The starting design was an antibody Fv directed at a bacterial DUF503 domain-containing protein. Its heavy chain lay across a helix, a strand and the loop between them, while its light chain met the neighbouring strands and loops. All structures were computed, and every statement about binding is a prediction drawn from a modelled interface, not a measurement.

Target sequence: MLIGILTVELFIPDSRSLKDKRAVVKGLKERLRHRFNVSVVETNYHELWQRTEIKFLMGGMSKKLLDSTFDSIVSFIANANNGSILGDYFIEVI

Starting design: VH: QVKLVESGGGVVQPGRSLRLSCEASGFTFSFHEDHWVRQAPGKGLEWVAVIDLGGNNKYYADSVKGRFTISRDNSKNTVFMQMDSLRAEDTAVYYCHRFQRTRDSLYSYWGQGTLVTVSS VL: DIQMTQSPSTLSASVGDRVTITCRASQSIYDYLAWYQQKAGKAPKLLIYKASNLQSGVPSRFSGSGSETDFTLTISSLQPDDVATYYCQQDLLFPRTFGQGTKVEIK

Here is the predicted structure of the unmutated complex.
């Protein structure tokens, strides 16, 4: 069995508070959990208004399927109309 | 093979408008964001604006906010900047700058720039 | 806004010399710093991202170091092709901000 970890960094440039950021991040996490069978956790930059880091975890038997799912997640995030801008992202398969 | 080409620069009087274009060619699909960066003659680089892949998320430097509008038409692989109420301090070479992100790397692409001169 | 201060403004050195350019941020930017090279009459070119990651196709004589507020670009052995102006840029927050530039010349 393989474990996939996707790390995504995001900017929220118009955020004026942690509350503004939290609303954007919560909405994105909810939409992603509904669409994909993944665990979703905000993992860094909790103190910054304009940035966040989110990790996605899933298990699978195929690296190809893990990669395909994570590419779909990144595409979903990159096209979200929610005030976030995609930053760097990384994929690990263990 | 990949290329960004700016156009639309010129000489105009203060208070007038110009529209810049940045046409992208040779790119395969990528997750990218596009920026305008300007450089006044003999001066350093100044970031101006950003637009995301989808065209919905935009942000501006304070010096241009309310006067400049960034937009994109992905069917034409083109980013635009509408520049209204131009001022002498807007005189600069305007560069189109693309950050292309992959799972392993960050790539930076620049056009050659288009000169905007605002003078009476 | 995060202010970026470069030093020196101008640097003159001989071929083969070790060259060091510094950049200071007005607040912690973690490692969210890029270095750009701009040759006369040309667009900038990315050399280093995330403080220390060398961009593909950039000669190994270039290196970056530092974190938080203090960063360094090093050219281990200056070559004629390295005559240019160098800029640091923070990409932690918007608006993005550049240092004022360091012009590197050959004696």
């Amino acid at each position: 069995m393989l474990i996939g970890i996707l790390t995504v960094e995001l900017f929220i440039p118009d955020s004026r508070s942690l509350k503004d950021k939290r609303a954007v991040v919560k909405g994105l996490k909810e939409r992603l959990r509904h669409r994909f069978n993944v665990s979703v956790v905000e993992t860094n930059y909790h103190e910054l208004w304009q940035r966040t880091e989110i990790k996605f975890l899933m298990g699978g038997m195929s690296k190809k399927l893990l990669d395909s799912t994570f590419d779909s997640i990144v595409s979903f995030i990159a096209n979200a109309n929610n005030g976030s801008i995609l930053g760097d992202y990384f994929i690990e398969v263990i | 093979q990949v290329k960004l080409v700016e156009s639309g620069g010129g000489v105009v009087q203060p208070g007038r408008s110009l529209r810049l274009s940045c046409e992208a060619s040779g790119f395969t699909f990528s997750f990218h964001e596009d920026h305008w960066v300007r450089q006044a003659p003999g001066k350093g680089l100044e970031w101006v604006a950003v637009i995301d892949l989808g065209g919905n998320n935009k942000y501006y430097a304070d010096s241009v906010k309310g006067r400049f509008t960034i937009s994109r038409d992905n069917s034409k692989n083109t980013v635009f900047m509408q520049m209204d109420s131009l001022r002498a301090e807007d005189t600069a070479v305007y560069y189109c700058h693309r950050f292309q992100r992959t799972r392993d790397s960050l790539y930076s692409y620049w056009g050659q720039g288009t000169l905007v001169t605002v003078s009476s | 806004d995060i202010q970026m201060t470069q030093s020196p403004s101008t640097l003159s050195a001989s071929v083969g010399d070790r060259v060091t350019i510094t950049c200071r941020a007005s607040q912690s930017i973690y490692d969210y710093l890029a270095w750009y090279q701009q040759k006369a009459g040309k667009a900038p070119k990315l050399l280093i991202y995330k403080a220390s990651n060398l961009q593909s196709g950039v000669p190994s004589r270039f290196s970056g170091s530092g974190s938080e507020t203090d960063f360094t670009l090093t050219i281990s052995s200056l070559q004629p092709d390295d005559v240019a102006t160098y800029y640091c840029q923070q990409d932690l927050l918007f608006p993005r901000t550049f240092g004022q530039g360091t012009k590197v010349e050959i004696k």

Residues are numbered sequentially along each chain. Heavy F31 rested against target V74, S75, A78, L86 and Y89, and heavy N57 hydrogen-bonded to the backbone of the target loop around G83. In CDR-H3, heavy R101 paired with target D88, and heavy R103 with target D67 and D71. Light Y32, D91 and L92 gathered around target R51, and light F94 covered target F11 and P13. Each mutant was built on, and compared with, the best design so far, called the current lead.

With heavy E33→W in CDR-H1, the binder was predicted to rank far below the starting design. The glutamate had only grazed target I85 and L86, whereas the tryptophan lay against target G87. Some contacts formed elsewhere, but heavy F31 lost target A78, heavy D52 lost target I85, and heavy N57 lost its bond to target A80. The indole was probably too bulky to fit without displacing its neighbours.

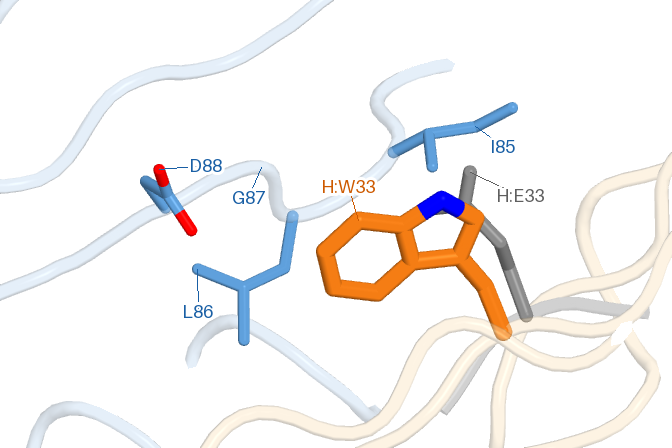
Heavy E33→W beside target I85, L86, G87 and D88, with the old side chain gray, the new one orange and target residues blue. Dashes in these pictures mark polar contacts in a single prediction; the text goes by what most predictions agree on, which may be fewer bonds.

As long as heavy R103→A was included, the binder was expected to underperform the starting design by a wide margin. The arginine had formed salt bridges with target D67 and D71 and leaned on target Y89 and I91; alanine scarcely reached the surface. Those interactions apparently outweighed any repulsion from nearby target K63.

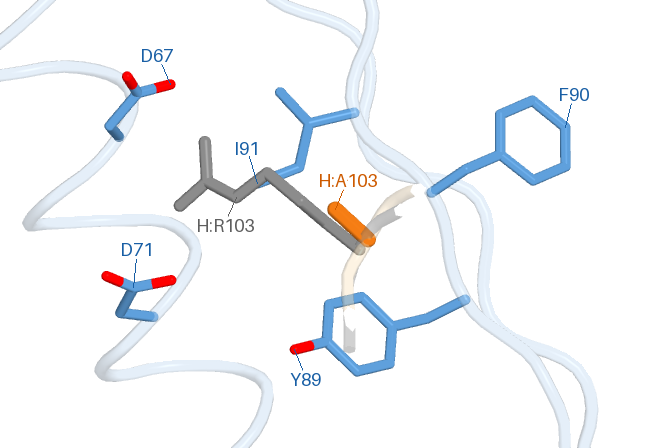
Heavy R103→A with target D67, D71, Y89, F90 and I91.

For this binder, light Y32→K in CDR-L1 was predicted to help binding. The tyrosine had hydrogen-bonded to target E9, Y45 and R51. Lysine kept the bond to Y45 and formed a salt bridge with E9, which plausibly compensated for its positive charge lying near R51 and for a few contacts lost elsewhere. This mutant became the current lead.

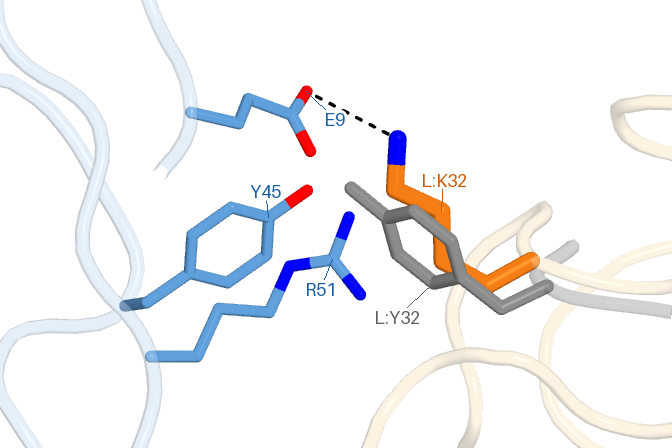
Light Y32→K with target E9, Y45 and R51.

With heavy D52→N in CDR-H2, the binder likely ranked above the current lead. The aspartate had simply rested on target I85, whereas asparagine hydrogen-bonded to the backbone of target A78 and A80, at the end of the helix. An amide can donate hydrogen bonds to backbone carbonyls, as a carboxylate cannot, which may explain the gain. Heavy E33 and V50 now covered target I85, and the substitution was carried forward.

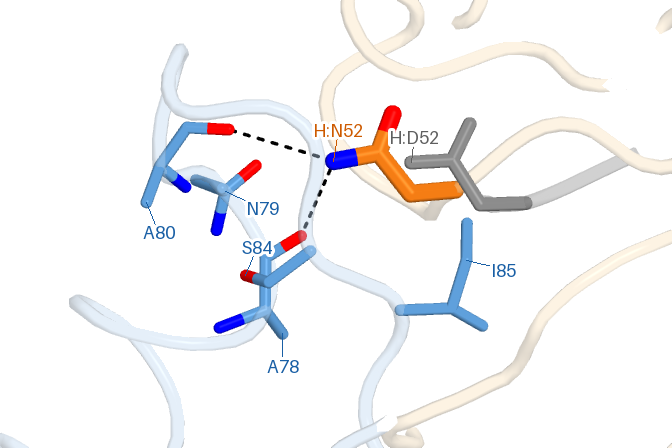
Heavy D52→N with target A78, N79, A80, S84 and I85.

Carrying heavy D104→N, the binder was expected to track the current lead closely. This CDR-H3 aspartate had no lasting contact with the target, and asparagine only brushed target F90. The charge seemed to matter little so far out on the rim, and the lead was unchanged.

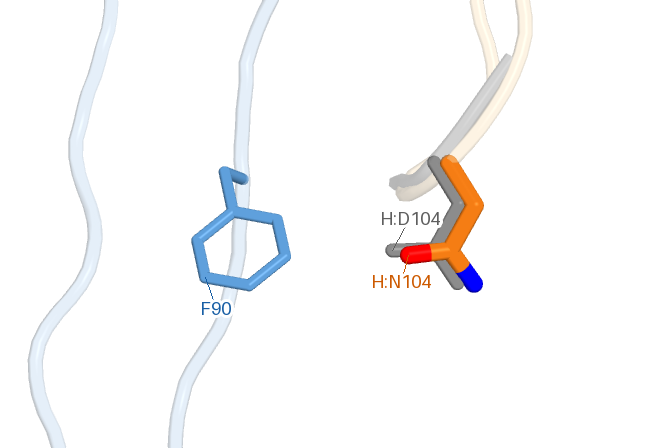
Heavy D104→N near target F90.

Heavy F31→W was predicted to hinder binding and was not kept. Tryptophan retained the phenylalanine's contacts with target V74, S75 and Y89 and added L86, while heavy V50 came away from target I85. The contacts offer no clear explanation, although the larger ring may have fitted less comfortably between helix and strand.

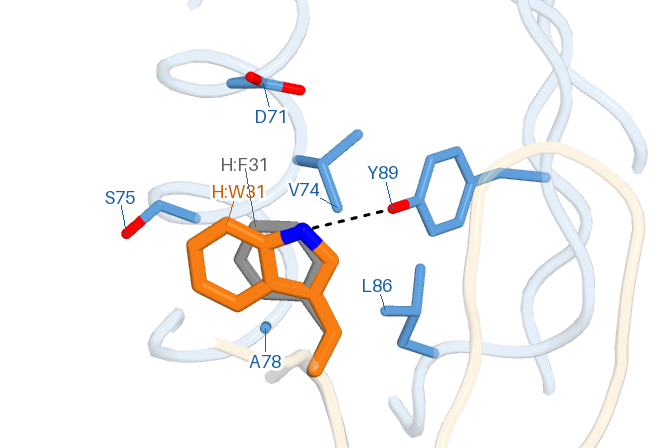
Heavy F31→W among target D71, V74, S75, A78, L86 and Y89.

With light K32→R, the binder likely ranked below the current lead. Arginine preserved the salt bridge with target E9, remained close to target R51 and reached target D88 as well. However, heavy R101 lost its hold on target L86, and heavy V50 its contact with target I85. The extra ion pair may have come at the expense of the heavy chain's fit, and lysine stayed.

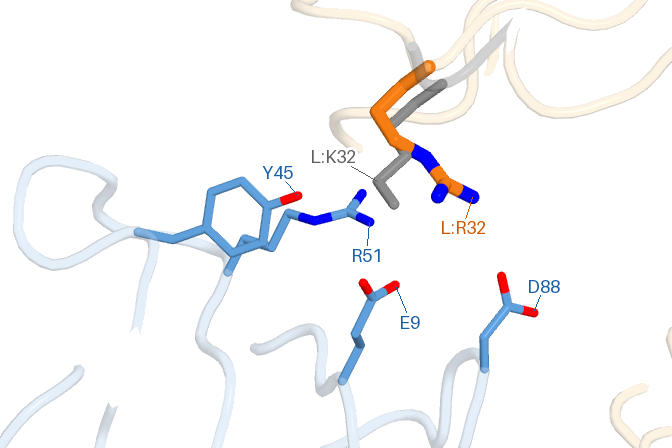
Light K32→R with target E9, Y45, R51 and D88.

With heavy R101→K included, the binder was expected to keep pace with the current lead. Lysine gave up the salt bridge with target D88, but kept the hydrogen bond to the backbone of target L86, added one to G87 and lay against Y89. The exchange seemed roughly even, and arginine was retained.

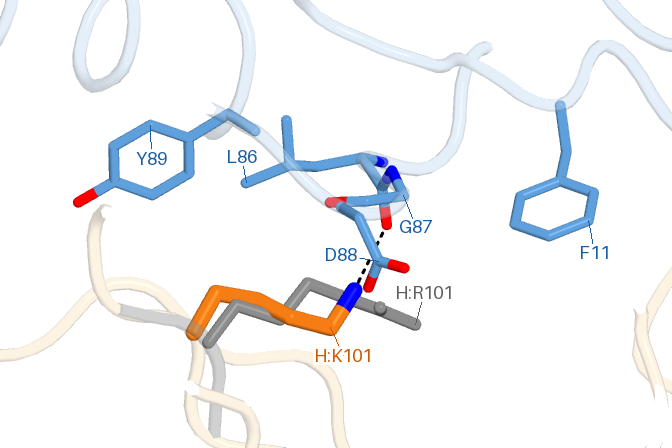
Heavy R101→K with target L86, G87, D88 and Y89.

For this binder, heavy E33→P improved predicted binding. The glutamate had touched target I85, and proline packed against both I85 and L86. Heavy H32 gained a hydrogen bond to the backbone of target G87 and a contact with Y89, and heavy L53 bonded backbone to backbone with target A78, though heavy R101 left target L86 and G87. A compact, nonpolar residue probably suited this hydrophobic spot better than a carboxylate or an indole, and may also have steadied the loop. This mutant became the current lead.

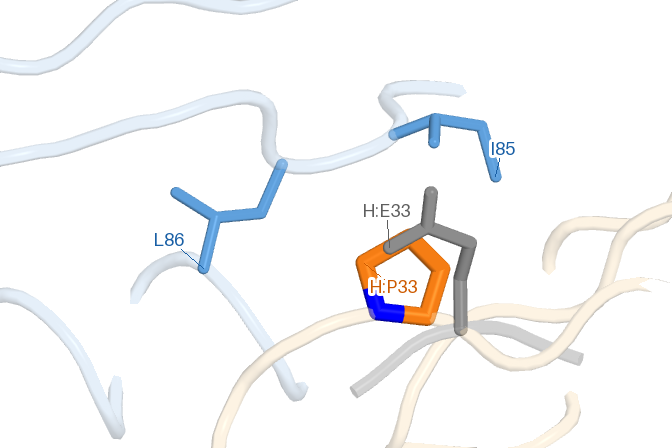
Heavy E33→P against target I85 and L86.

With light D91→N in CDR-L3, the binder likely ranked alongside the current lead. Both residues hydrogen-bonded to target R51 through their own backbone, so the side chain presumably mattered little. The substitution was not adopted.

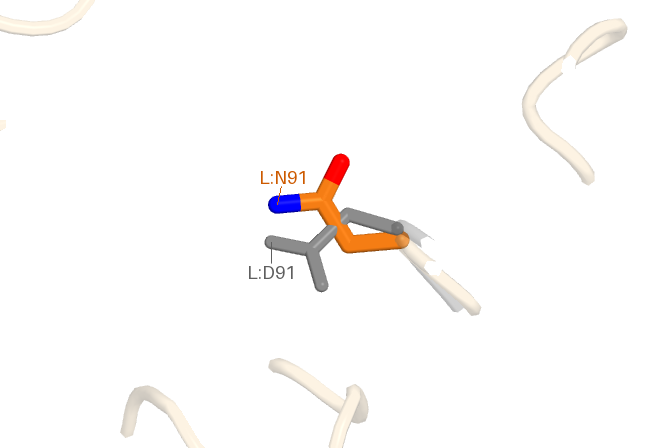
Light D91→N, with no target residue close enough to be drawn.

When light K32→R was made again, now with heavy P33 present, the binder was expected to match the current lead. Arginine kept the salt bridge with target E9 but lacked the lysine's hydrogen bond to target Y45, and light K50 lost its pairing with target D88. Arginine thus offered no advantage in either background, and lysine remained.

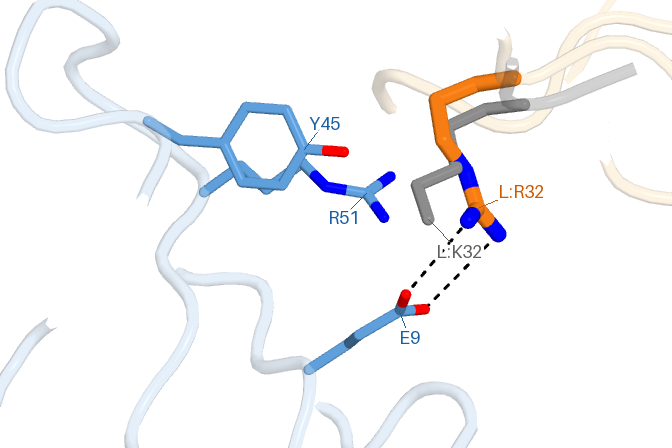
Light K32→R with target E9, Y45 and R51.

Heavy L53→Q in CDR-H2 was predicted to be neutral for binding. Glutamine lost the leucine's contact with target N79 but still lay on target A78 and kept the backbone-to-backbone hydrogen bond with it. That bond needs no particular side chain, which may explain the tolerance. Leucine was kept.

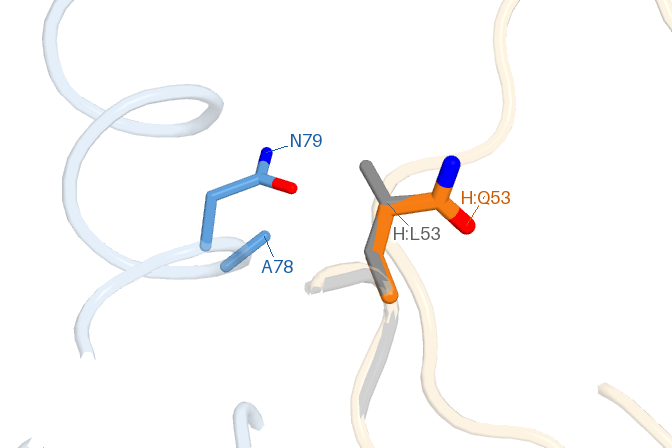
Heavy L53→Q beside target A78 and N79.

With heavy N57→R, the binder likely ranked level with the current lead. The asparagine had hydrogen-bonded to the backbone of target A80, G83 and S84. Arginine instead formed a salt bridge with target D14 and a hydrogen bond with N81, while heavy Y59 lost its grip on target G83. One polar network apparently replaced another of similar worth, and the lead stood.

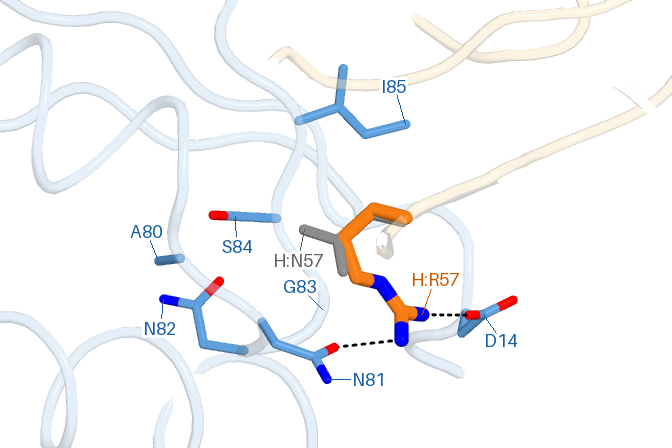
Heavy N57→R with target D14, A80, N81, G83 and S84.

As long as light L93→M was included, the binder was expected to stay close to the current lead. The CDR-L3 leucine had rested on target Q50, whereas methionine only skimmed Q50 and F11, and light Y30 picked up target L48. This peripheral packing seemed to contribute little, and the substitution was set aside.

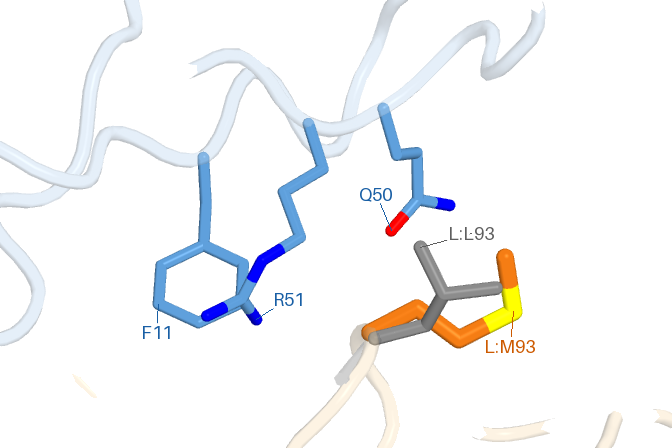
Light L93→M near target F11, Q50 and R51.

For this binder, light Y30→D in CDR-L1 made little difference to predicted binding. The tyrosine had lain against target Y45 and hydrogen-bonded to E47. Aspartate hydrogen-bonded to Y45 instead, and light K50 gained a salt bridge with target E9. These changes may have offset each other, and tyrosine was retained.

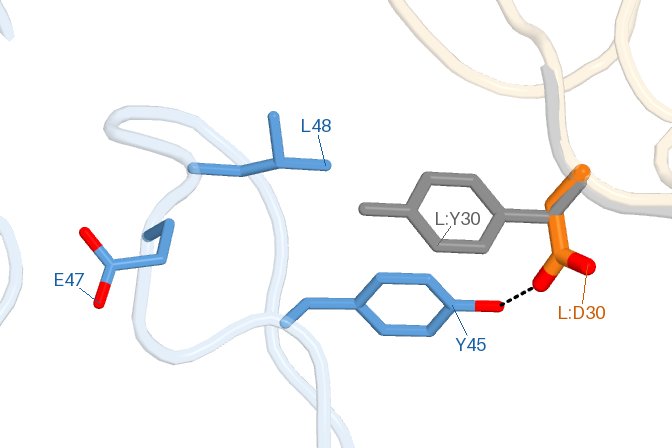
Light Y30→D with target Y45, E47 and L48.

The best design overall combined light Y32→K, heavy D52→N and heavy E33→P. It was predicted to bind far better than the starting design, and its interface was modelled with confidence.

Final design: VH: QVKLVESGGGVVQPGRSLRLSCEASGFTFSFHPDHWVRQAPGKGLEWVAVINLGGNNKYYADSVKGRFTISRDNSKNTVFMQMDSLRAEDTAVYYCHRFQRTRDSLYSYWGQGTLVTVSS VL: DIQMTQSPSTLSASVGDRVTITCRASQSIYDKLAWYQQKAGKAPKLLIYKASNLQSGVPSRFSGSGSETDFTLTISSLQPDDVATYYCQQDLLFPRTFGQGTKVEIK

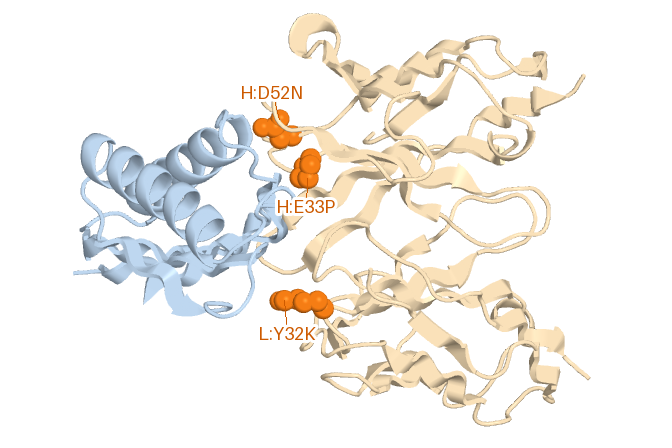
The whole final complex, with the target pale blue, the binder pale orange and side chains that differ from the start as orange spheres.

Taken together, the predictions favored a binder that matched the target's acidic side chains and fitted closely along its exposed backbone. They favored a long, basic side chain at heavy 103, where arginine paired with target D67, and lysine at light 32, facing target E9 and Y45. Heavy 52 was best served by a neutral amide bonding to the backbone of target A78 and A80, heavy 33 by a compact proline over target I85 and L86, and heavy 31 by phenylalanine between the target helix and Y89. Heavy 53, 57, 101 and 104 and light 30, 91 and 93 each tolerated the one alternative tried. The changes to avoid, on these predictions, were tryptophan at heavy 31 or 33 and truncation of heavy R103, while arginine at light 32 at best equalled lysine.